Mutational analysis of a nanobody designed against the GlcT PRD domain

Target, the PRD domain of GlcT from Staphylococcus epidermidis: DISVINKLINKSITIIETDLQHSIDKQTIQYQRFIRHIQFLIYRLTKGEYLEAQENFISMIKTMYPRSFNTAYKILKMIQREFSVYVYEAEIVYLTLHINHFEVQISSE

Starting nanobody (VHH): EVQLLESGGGEVQPGGSLRLSCAASGFTISNYYMSWYRQAPGKQREWVSVIEPSGKTHYAESVKGRFTISRDNAKNTLYLQMSSLRAEDTAVYYCVRIRIYLEDGEWPIIDYWGQGTLVTVKP

Co-folded model of the target and the binder:
Amino acid sequence: DISVINKLINKSITIIETDLQHSIDKQTIQYQRFIRHIQFLIYRLTKGEYLEAQENFISMIKTMYPRSFNTAYKILKMIQREFSVYVYEAEIVYLTLHINHFEVQISSE
Amino acid sequence: EVQLLESGGGEVQPGGSLRLSCAASGFTISNYYMSWYRQAPGKQREWVSVIEPSGKTHYAESVKGRFTISRDNAKNTLYLQMSSLRAEDTAVYYCVRIRIYLEDGEWPIIDYWGQGTLVTVKP
């Protein structure tokens, strides 16, 4: 379980760093929040639990943060392939917001 | 007490224009993501437009180029200028306040909805 979680976290970070063409500072609160979110996402998948989210946020968030949305989509597809599961679309909203925090942080450096 | 009061709805011919207003009280609108949503009969609520605290605006593809979101910070009022209206724009339009980044486990939420104002585009 912990080994699988760490593997998925590392793959997610690789996807993000590749798309941003920049390393992520792992000593930030934004990084720790992202790690916690991935852990809870994996927990929800193993329990068959779903985030209840309004579908209407997906359109807004995709429009506001198109690059981060695309990166989030890559991460969701990777998780779906590794676990052979469906991941609810609401998860893409939260991943997009986390990735946007990294993008904003890098741009302000 | 937070309140969002919409006005400006009504009947209009295809191709016509309307301006919706949303008078806000109990908070400063320029500190929040302010948005318009709409709900047509028998359909789910859908996002129309949002204005960020910075003033940056975004539009759903179905309304881009026809609708303009704006605000008057001195009057604490949000606006939606609608032009080139079509039958598919018929809906109840809602003014909403959105919190995208919340401390401690950030989840976007719509924390306040207005009562809605009906826009009817005649066939």

The site was largely helical. In the starting complex, binder framework residue Y37 lay against target N56, and binder W47 covered target S59, M60 and T63. Binder Y33 (CDR1) and V50, E52 and H58 (CDR2) gathered around target M64, with V50 also reaching M60. In CDR3, I98 met target F57 and M60, I100 met target L97, W107 met target H37, L51 and Y94, P108 met target F57, Y94 and L97, and I110 met target F57.

All structures were predicted, and every effect on binding was a computational judgement of the modelled interface, not a measurement. Residues are numbered sequentially along each chain, not by an antibody scheme, and all mutations were in the binder. The parent sequence means the best design at the time.

The variant E52M+Y101K+D104I+E106Q was predicted to leave binding about unchanged and was not retained. Binder M52 rested on target M64 as the glutamate had, suggesting that this contact did not require a charge. The other mutated residues made little or no contact. The binder L102 backbone gained a hydrogen bond to target R33, while binder W107 and P108 lost target L51 and F57, respectively.

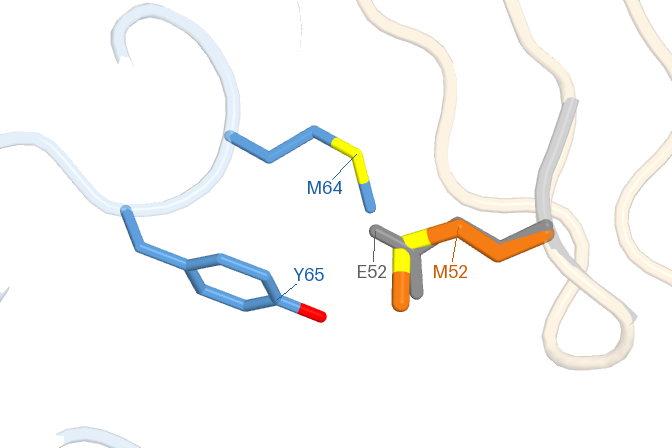
E52M beside target M64 and Y65, with the old side chain in gray, the new one in orange and target residues in blue. Dashes in these pictures mark polar contacts in a single prediction; the text follows the consensus of the predictions, so the two can differ.

With V50F+H58V+Y101T+I109L, the modelled interface deteriorated, and the parent sequence was kept. Binder F50 still contacted target M60 and M64, and V58 reached target T63 as well as M64, whereas T101 and L109 only grazed the target. Binder Y33 and Y37 left target M64 and N56 for hydrogen bonds to neighbouring residues. The larger phenylalanine may have crowded this patch, but its effect was not isolated.

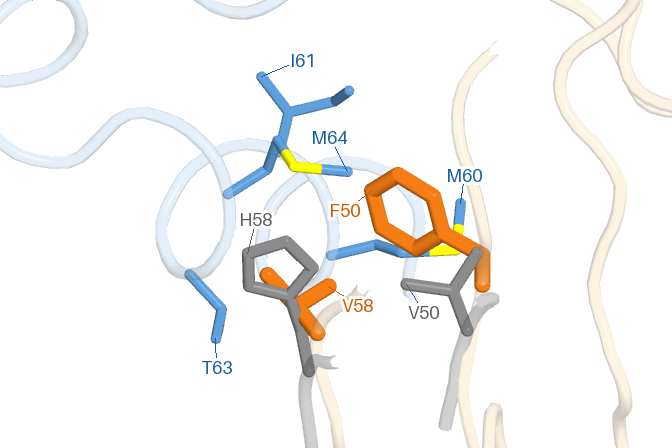
V50F+H58V with target M60, I61, T63 and M64.

P108R alone gave a predicted gain and became the parent sequence. The proline had packed against target F57, Y94 and L97, yet the arginine merely brushed Y94. The binder shifted, and its W107 left target H37 and L51 for L97, H98 and H101, while its I110 lost target F57. Because proline restricts the backbone, the benefit plausibly came from letting CDR3 settle differently, more than from any arginine contact.

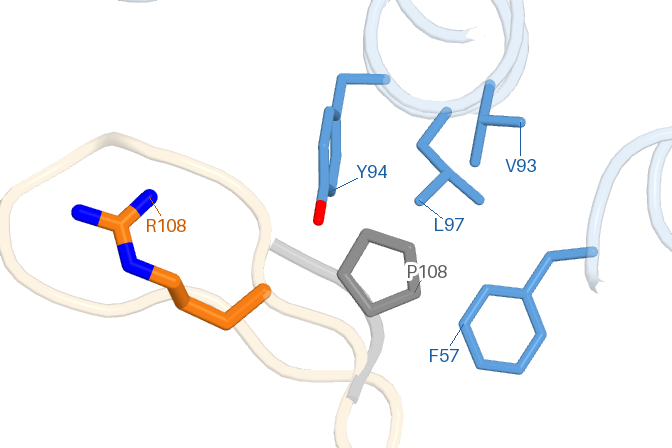
P108R with target F57, V93, Y94 and L97.

No clear change in affinity was predicted for V50T+H58Y+E106A, which was set aside. Binder T50 kept target M60 but lost M64, while Y58 spanned target T63 and M64. Alanine removed the hydrogen bond from binder E106 to target H37, and nearby CDR3 residues picked up target R33 and R36. These gains and losses may have cancelled.

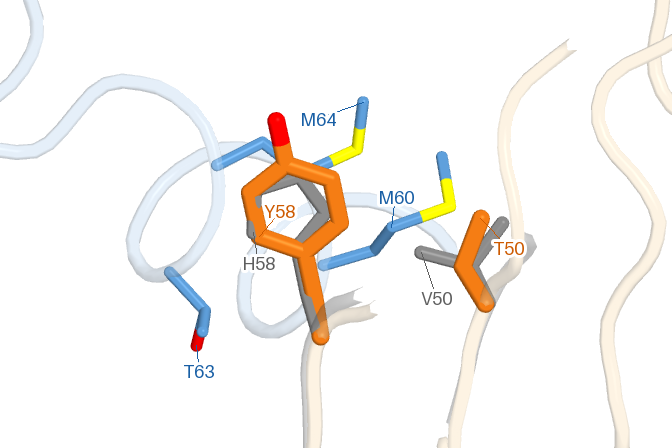
V50T+H58Y beside target M60, T63 and M64.

I29V+W107Y+D111S had a neutral predicted effect and was not carried forward. Binder Y107 stayed on target L97 and H98, lost Y94 and hydrogen-bonded to H101, so a smaller ring appeared tolerable there. Binder S111 contacted target F57 as the aspartate had, and binder position 29 had no stable contact before or after.

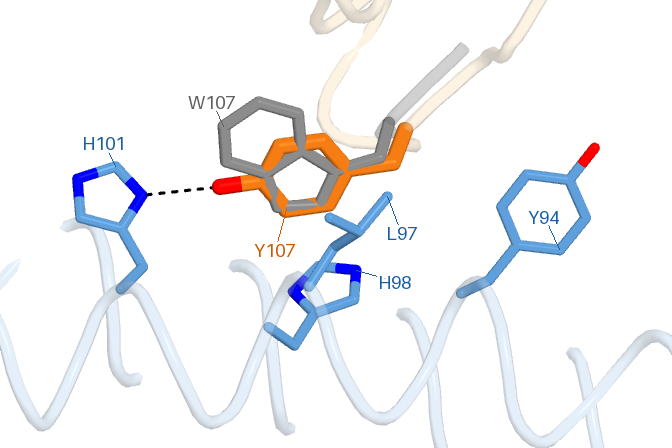
W107Y among target Y94, L97, H98 and H101.

T28P+N31S+E106D was predicted to strengthen binding slightly, and all three mutations entered the parent sequence. Binder D106 kept the hydrogen bond to target H37, packed against that residue and added a hydrogen bond to target H98. Binder L102 also came against target R33. The shorter acid may have fitted the histidines better, although the two CDR1 mutations, which lacked stable contacts, could have acted indirectly.

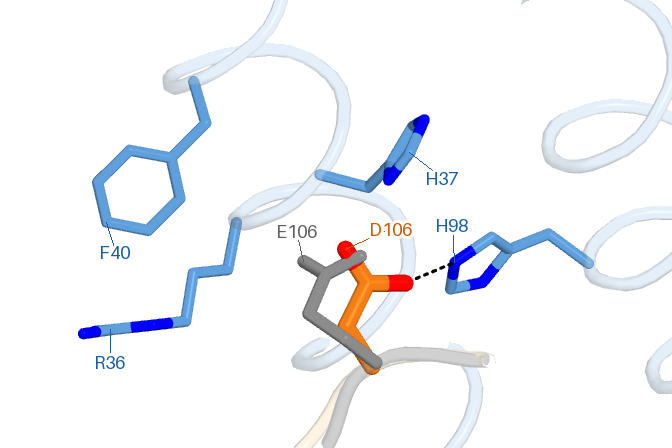
E106D with target R36, H37, F40 and H98.

For I29V+T57I+D104N+W107P, the modelled interface was about as good as before, and the parent sequence stood. Binder P107 retained target L97 and H98 but not H101, and the N104 backbone hydrogen-bonded to target R33. Binder Y101 gained hydrogen bonds to target L97 and N100, perhaps offsetting those that D106 lost to target H37 and H98. Neither V29 nor I57 steadily engaged the target.

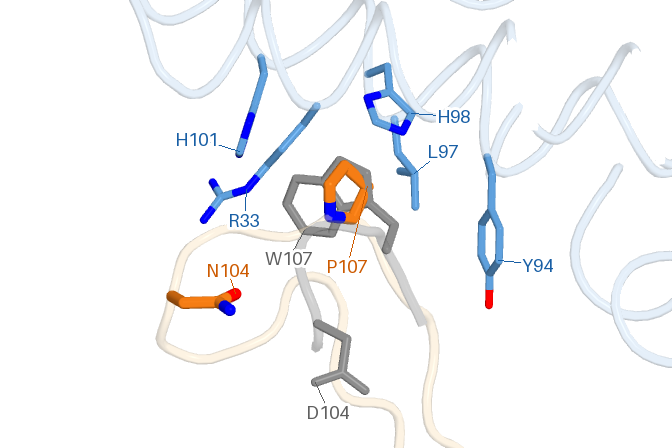
W107P+D104N with target R33, Y94, L97, H98 and H101.

I29V+D104N+W107P+D111S produced a slight predicted gain and was adopted in full. Here binder P107 covered target L97, H98 and H101, and binder L102 moved from target R33 to H101. The binder N104 backbone bonded to R33, and D106 exchanged its histidine hydrogen bonds for a salt bridge with the same arginine. Binder S111 remained on target F57. This variant differed from the preceding one only in having D111S and lacking T57I, but D111S had also appeared in a neutral variant, so the benefit probably depended on the combination.

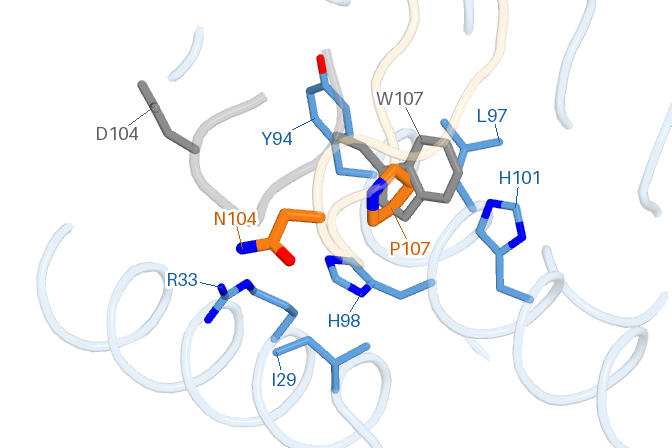
W107P+D104N with target I29, R33, Y94, L97, H98 and H101.

D106E was expected to have little effect on affinity, and the aspartate was kept. The longer glutamate still lay against target R33 but formed its salt bridge with target R36, and the binder I109 backbone gained a hydrogen bond to target Y94. Either acid thus seemed able to find an arginine partner.

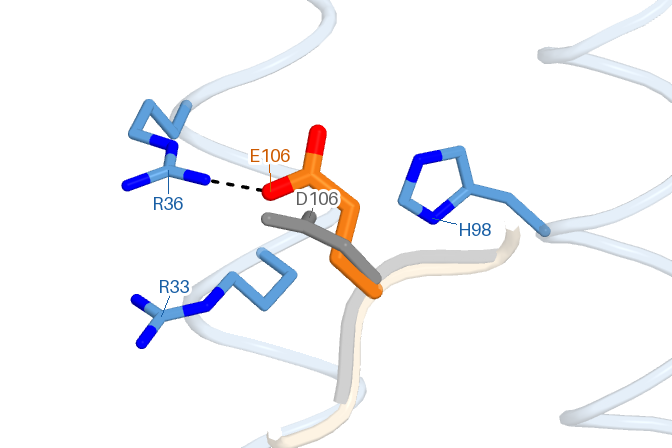
D106E beside target R33, R36 and H98.

The predicted effect of D106H was slightly negative, so the parent sequence remained. Histidine packed against and hydrogen-bonded to target R33 but formed no salt bridge. Elsewhere, binder S111 and W113 gained hydrogen bonds to target E55, and binder Y37 lost its packing with target N56. Together with the glutamate result, this suggested a modest preference for negative charge at binder position 106 in this loop arrangement.

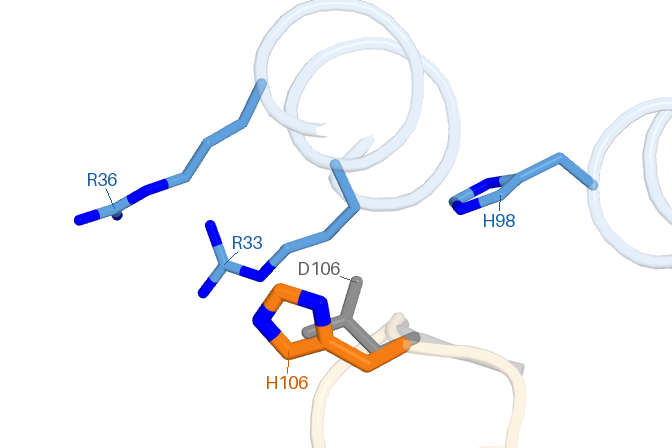
D106H beside target R33, R36 and H98.

D106E+P107W+I109V was predicted to weaken binding and was discarded. Binder I109, peripheral in the starting complex, by now sat against target F57, I61, Y94 and L97, whereas valine reached only F57. Binder W107 contacted the same residues as the proline, but E106 bonded to target H37 in place of R33, and N104 also lost R33. Since D106E alone had been neutral, the likelier causes were poorer filling of the hydrophobic patch and rearrangement of the loop around tryptophan.

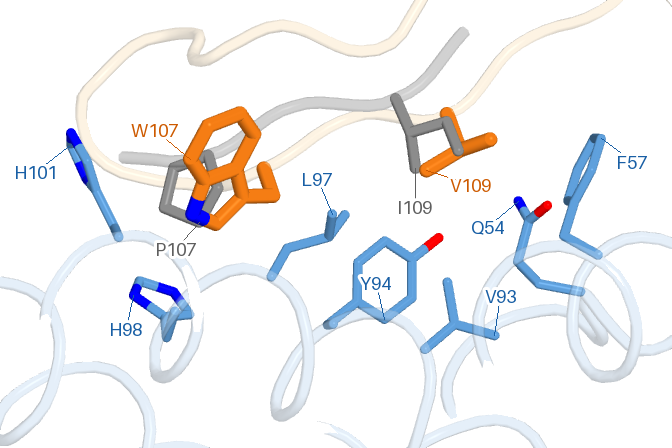
I109V+P107W with target Q54, F57, V93, Y94, L97, H98 and H101.

The single mutation N104W led to a predicted loss and was not kept. Tryptophan lay against target R36, and its backbone hydrogen bond moved there from R33. Binder D106 lost its salt bridge and packing with R33, and binder L102 slid from target H101 to H98. The bulky residue appeared to draw the loop away from a more favourable arrangement around R33.

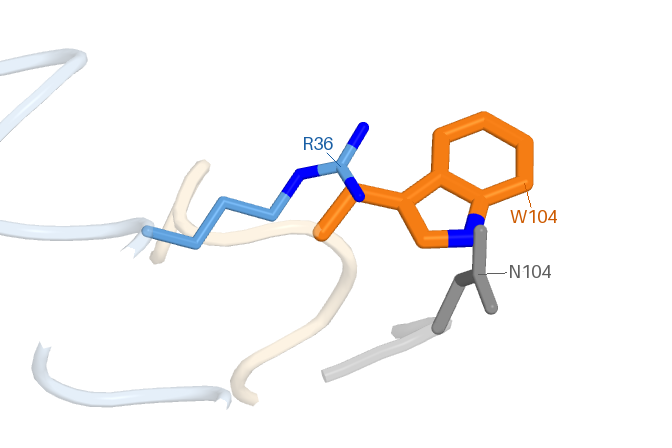
N104W beside target R36, with the old binder laid onto the new pose.

Y33I+I98W+N104D was expected to reduce affinity, leaving the parent sequence in place. Binder I33 still touched target M64, W98 added target N56 to F57 and M60, and D104 formed a salt bridge with target R36. However, the pose shifted, and binder W47, L102 and D106 lost packing with target S59, H101 and R33, respectively. The large ring at binder position 98 may have displaced the nanobody, though the mutations were not tested separately.

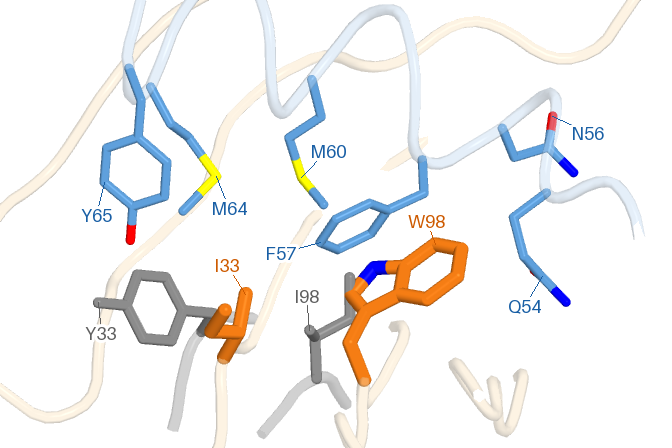
I98W+Y33I with target Q54, N56, F57, M60, M64 and Y65.

Y33V made no appreciable difference to predicted binding and was not adopted. Valine gave up the tyrosine's contact with target M64, while binder W113 gained one with target N56. The aromatic ring therefore seemed dispensable, possibly because CDR2 still covered M64.

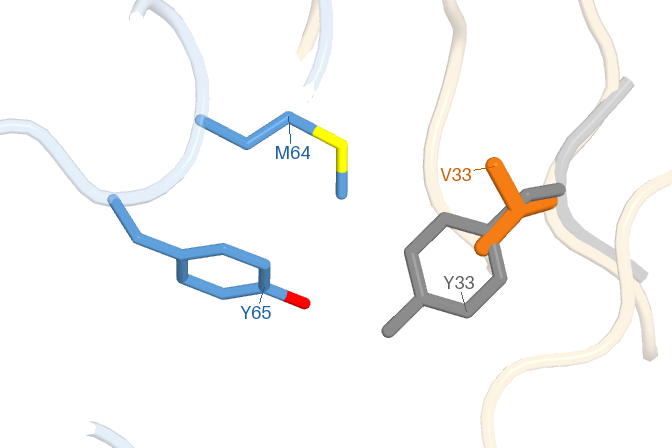
Y33V beside target M64 and Y65.

With E52F+L102T+P107H, the modelled interface deteriorated sharply, and the variant was dropped. Binder F52 kept target M64, but T102 lost the leucine's contact with target H101 and only skimmed R33. Binder H107 likewise lost H101, lying on target Y94, L97 and H98, while binder N104 and D106 turned from R33 to other partners. Placing polar side chains at two nonpolar loop positions may have disrupted the fit. A contribution from F52 could not be excluded, as binder V50 also lost target M64.

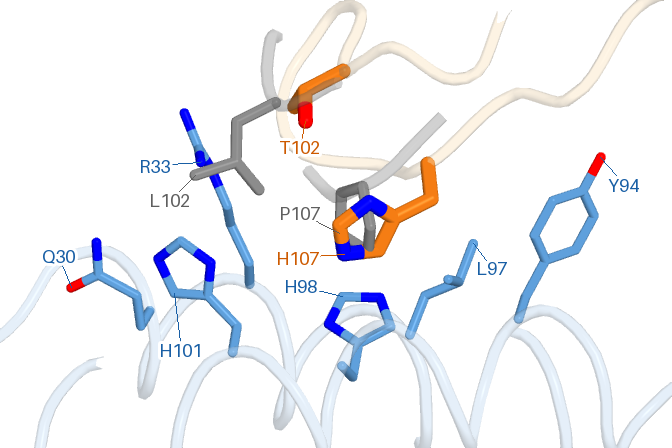
P107H+L102T with target Q30, R33, Y94, L97, H98 and H101.

G105Y+P107T+R108W+I109W gave a large predicted loss and was rejected. Binder Y105 packed against target R33 and R36, where glycine had made only glancing contact. Binder T107 hydrogen-bonded to target H98 but lost H101, as did binder L102, and W108 remained marginal. Binder W109 reached target V93 but no longer I61, and binder Y37 moved from target N56 to E55. Three added aromatic side chains may have been too bulky for the loop to seat properly, but no single mutation could be blamed.

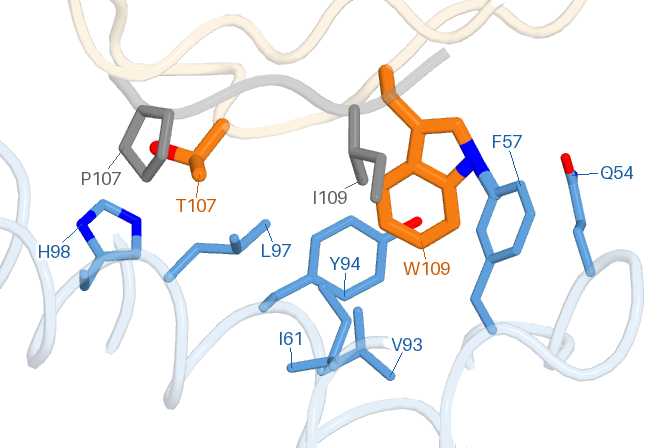
I109W+P107T with target Q54, F57, I61, V93, Y94, L97 and H98.

The best design carried T28P+I29V+N31S+D104N+E106D+W107P+P108R+D111S. Its interface was modelled with confidence and was predicted to be far better than that of the starting nanobody.

Final sequence: EVQLLESGGGEVQPGGSLRLSCAASGFPVSSYYMSWYRQAPGKQREWVSVIEPSGKTHYAESVKGRFTISRDNAKNTLYLQMSSLRAEDTAVYYCVRIRIYLENGDPRIISYWGQGTLVTVKP

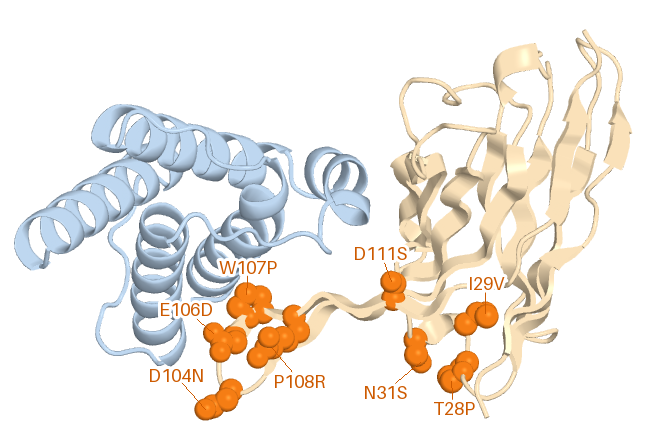
The final complex, with the target in pale blue, the binder in pale orange and the side chains that differ from the start as orange spheres.

Overall, the predictions favoured a binder that covered the target's hydrophobic surface without crowding it. Binder W47, V50 and I98 covered target M60 and its neighbours, with binder Y37 on target N56. In CDR3, the preferred arrangement placed isoleucine at 109 against target F57, I61, Y94 and L97, proline at 107 against target L97, H98 and H101, and leucine at 102 against target H101. Arginine was favoured over proline at 108, apparently for loop shape. At the polar edge, the models preferred an acid at 106 paired with target R33 or R36, and a modestly sized residue at 104 whose backbone could reach R33. Binder positions 33, 52 and 58 tolerated some substitution.

The predictions disfavoured tryptophan at binder position 104 and, mildly, histidine at 106. With less certainty, because the mutations came in groups, they also argued against large aromatics at 50, 98, 105 and 109, a shorter side chain at 109, and polar replacements at 102 and 107 that gave up target H101.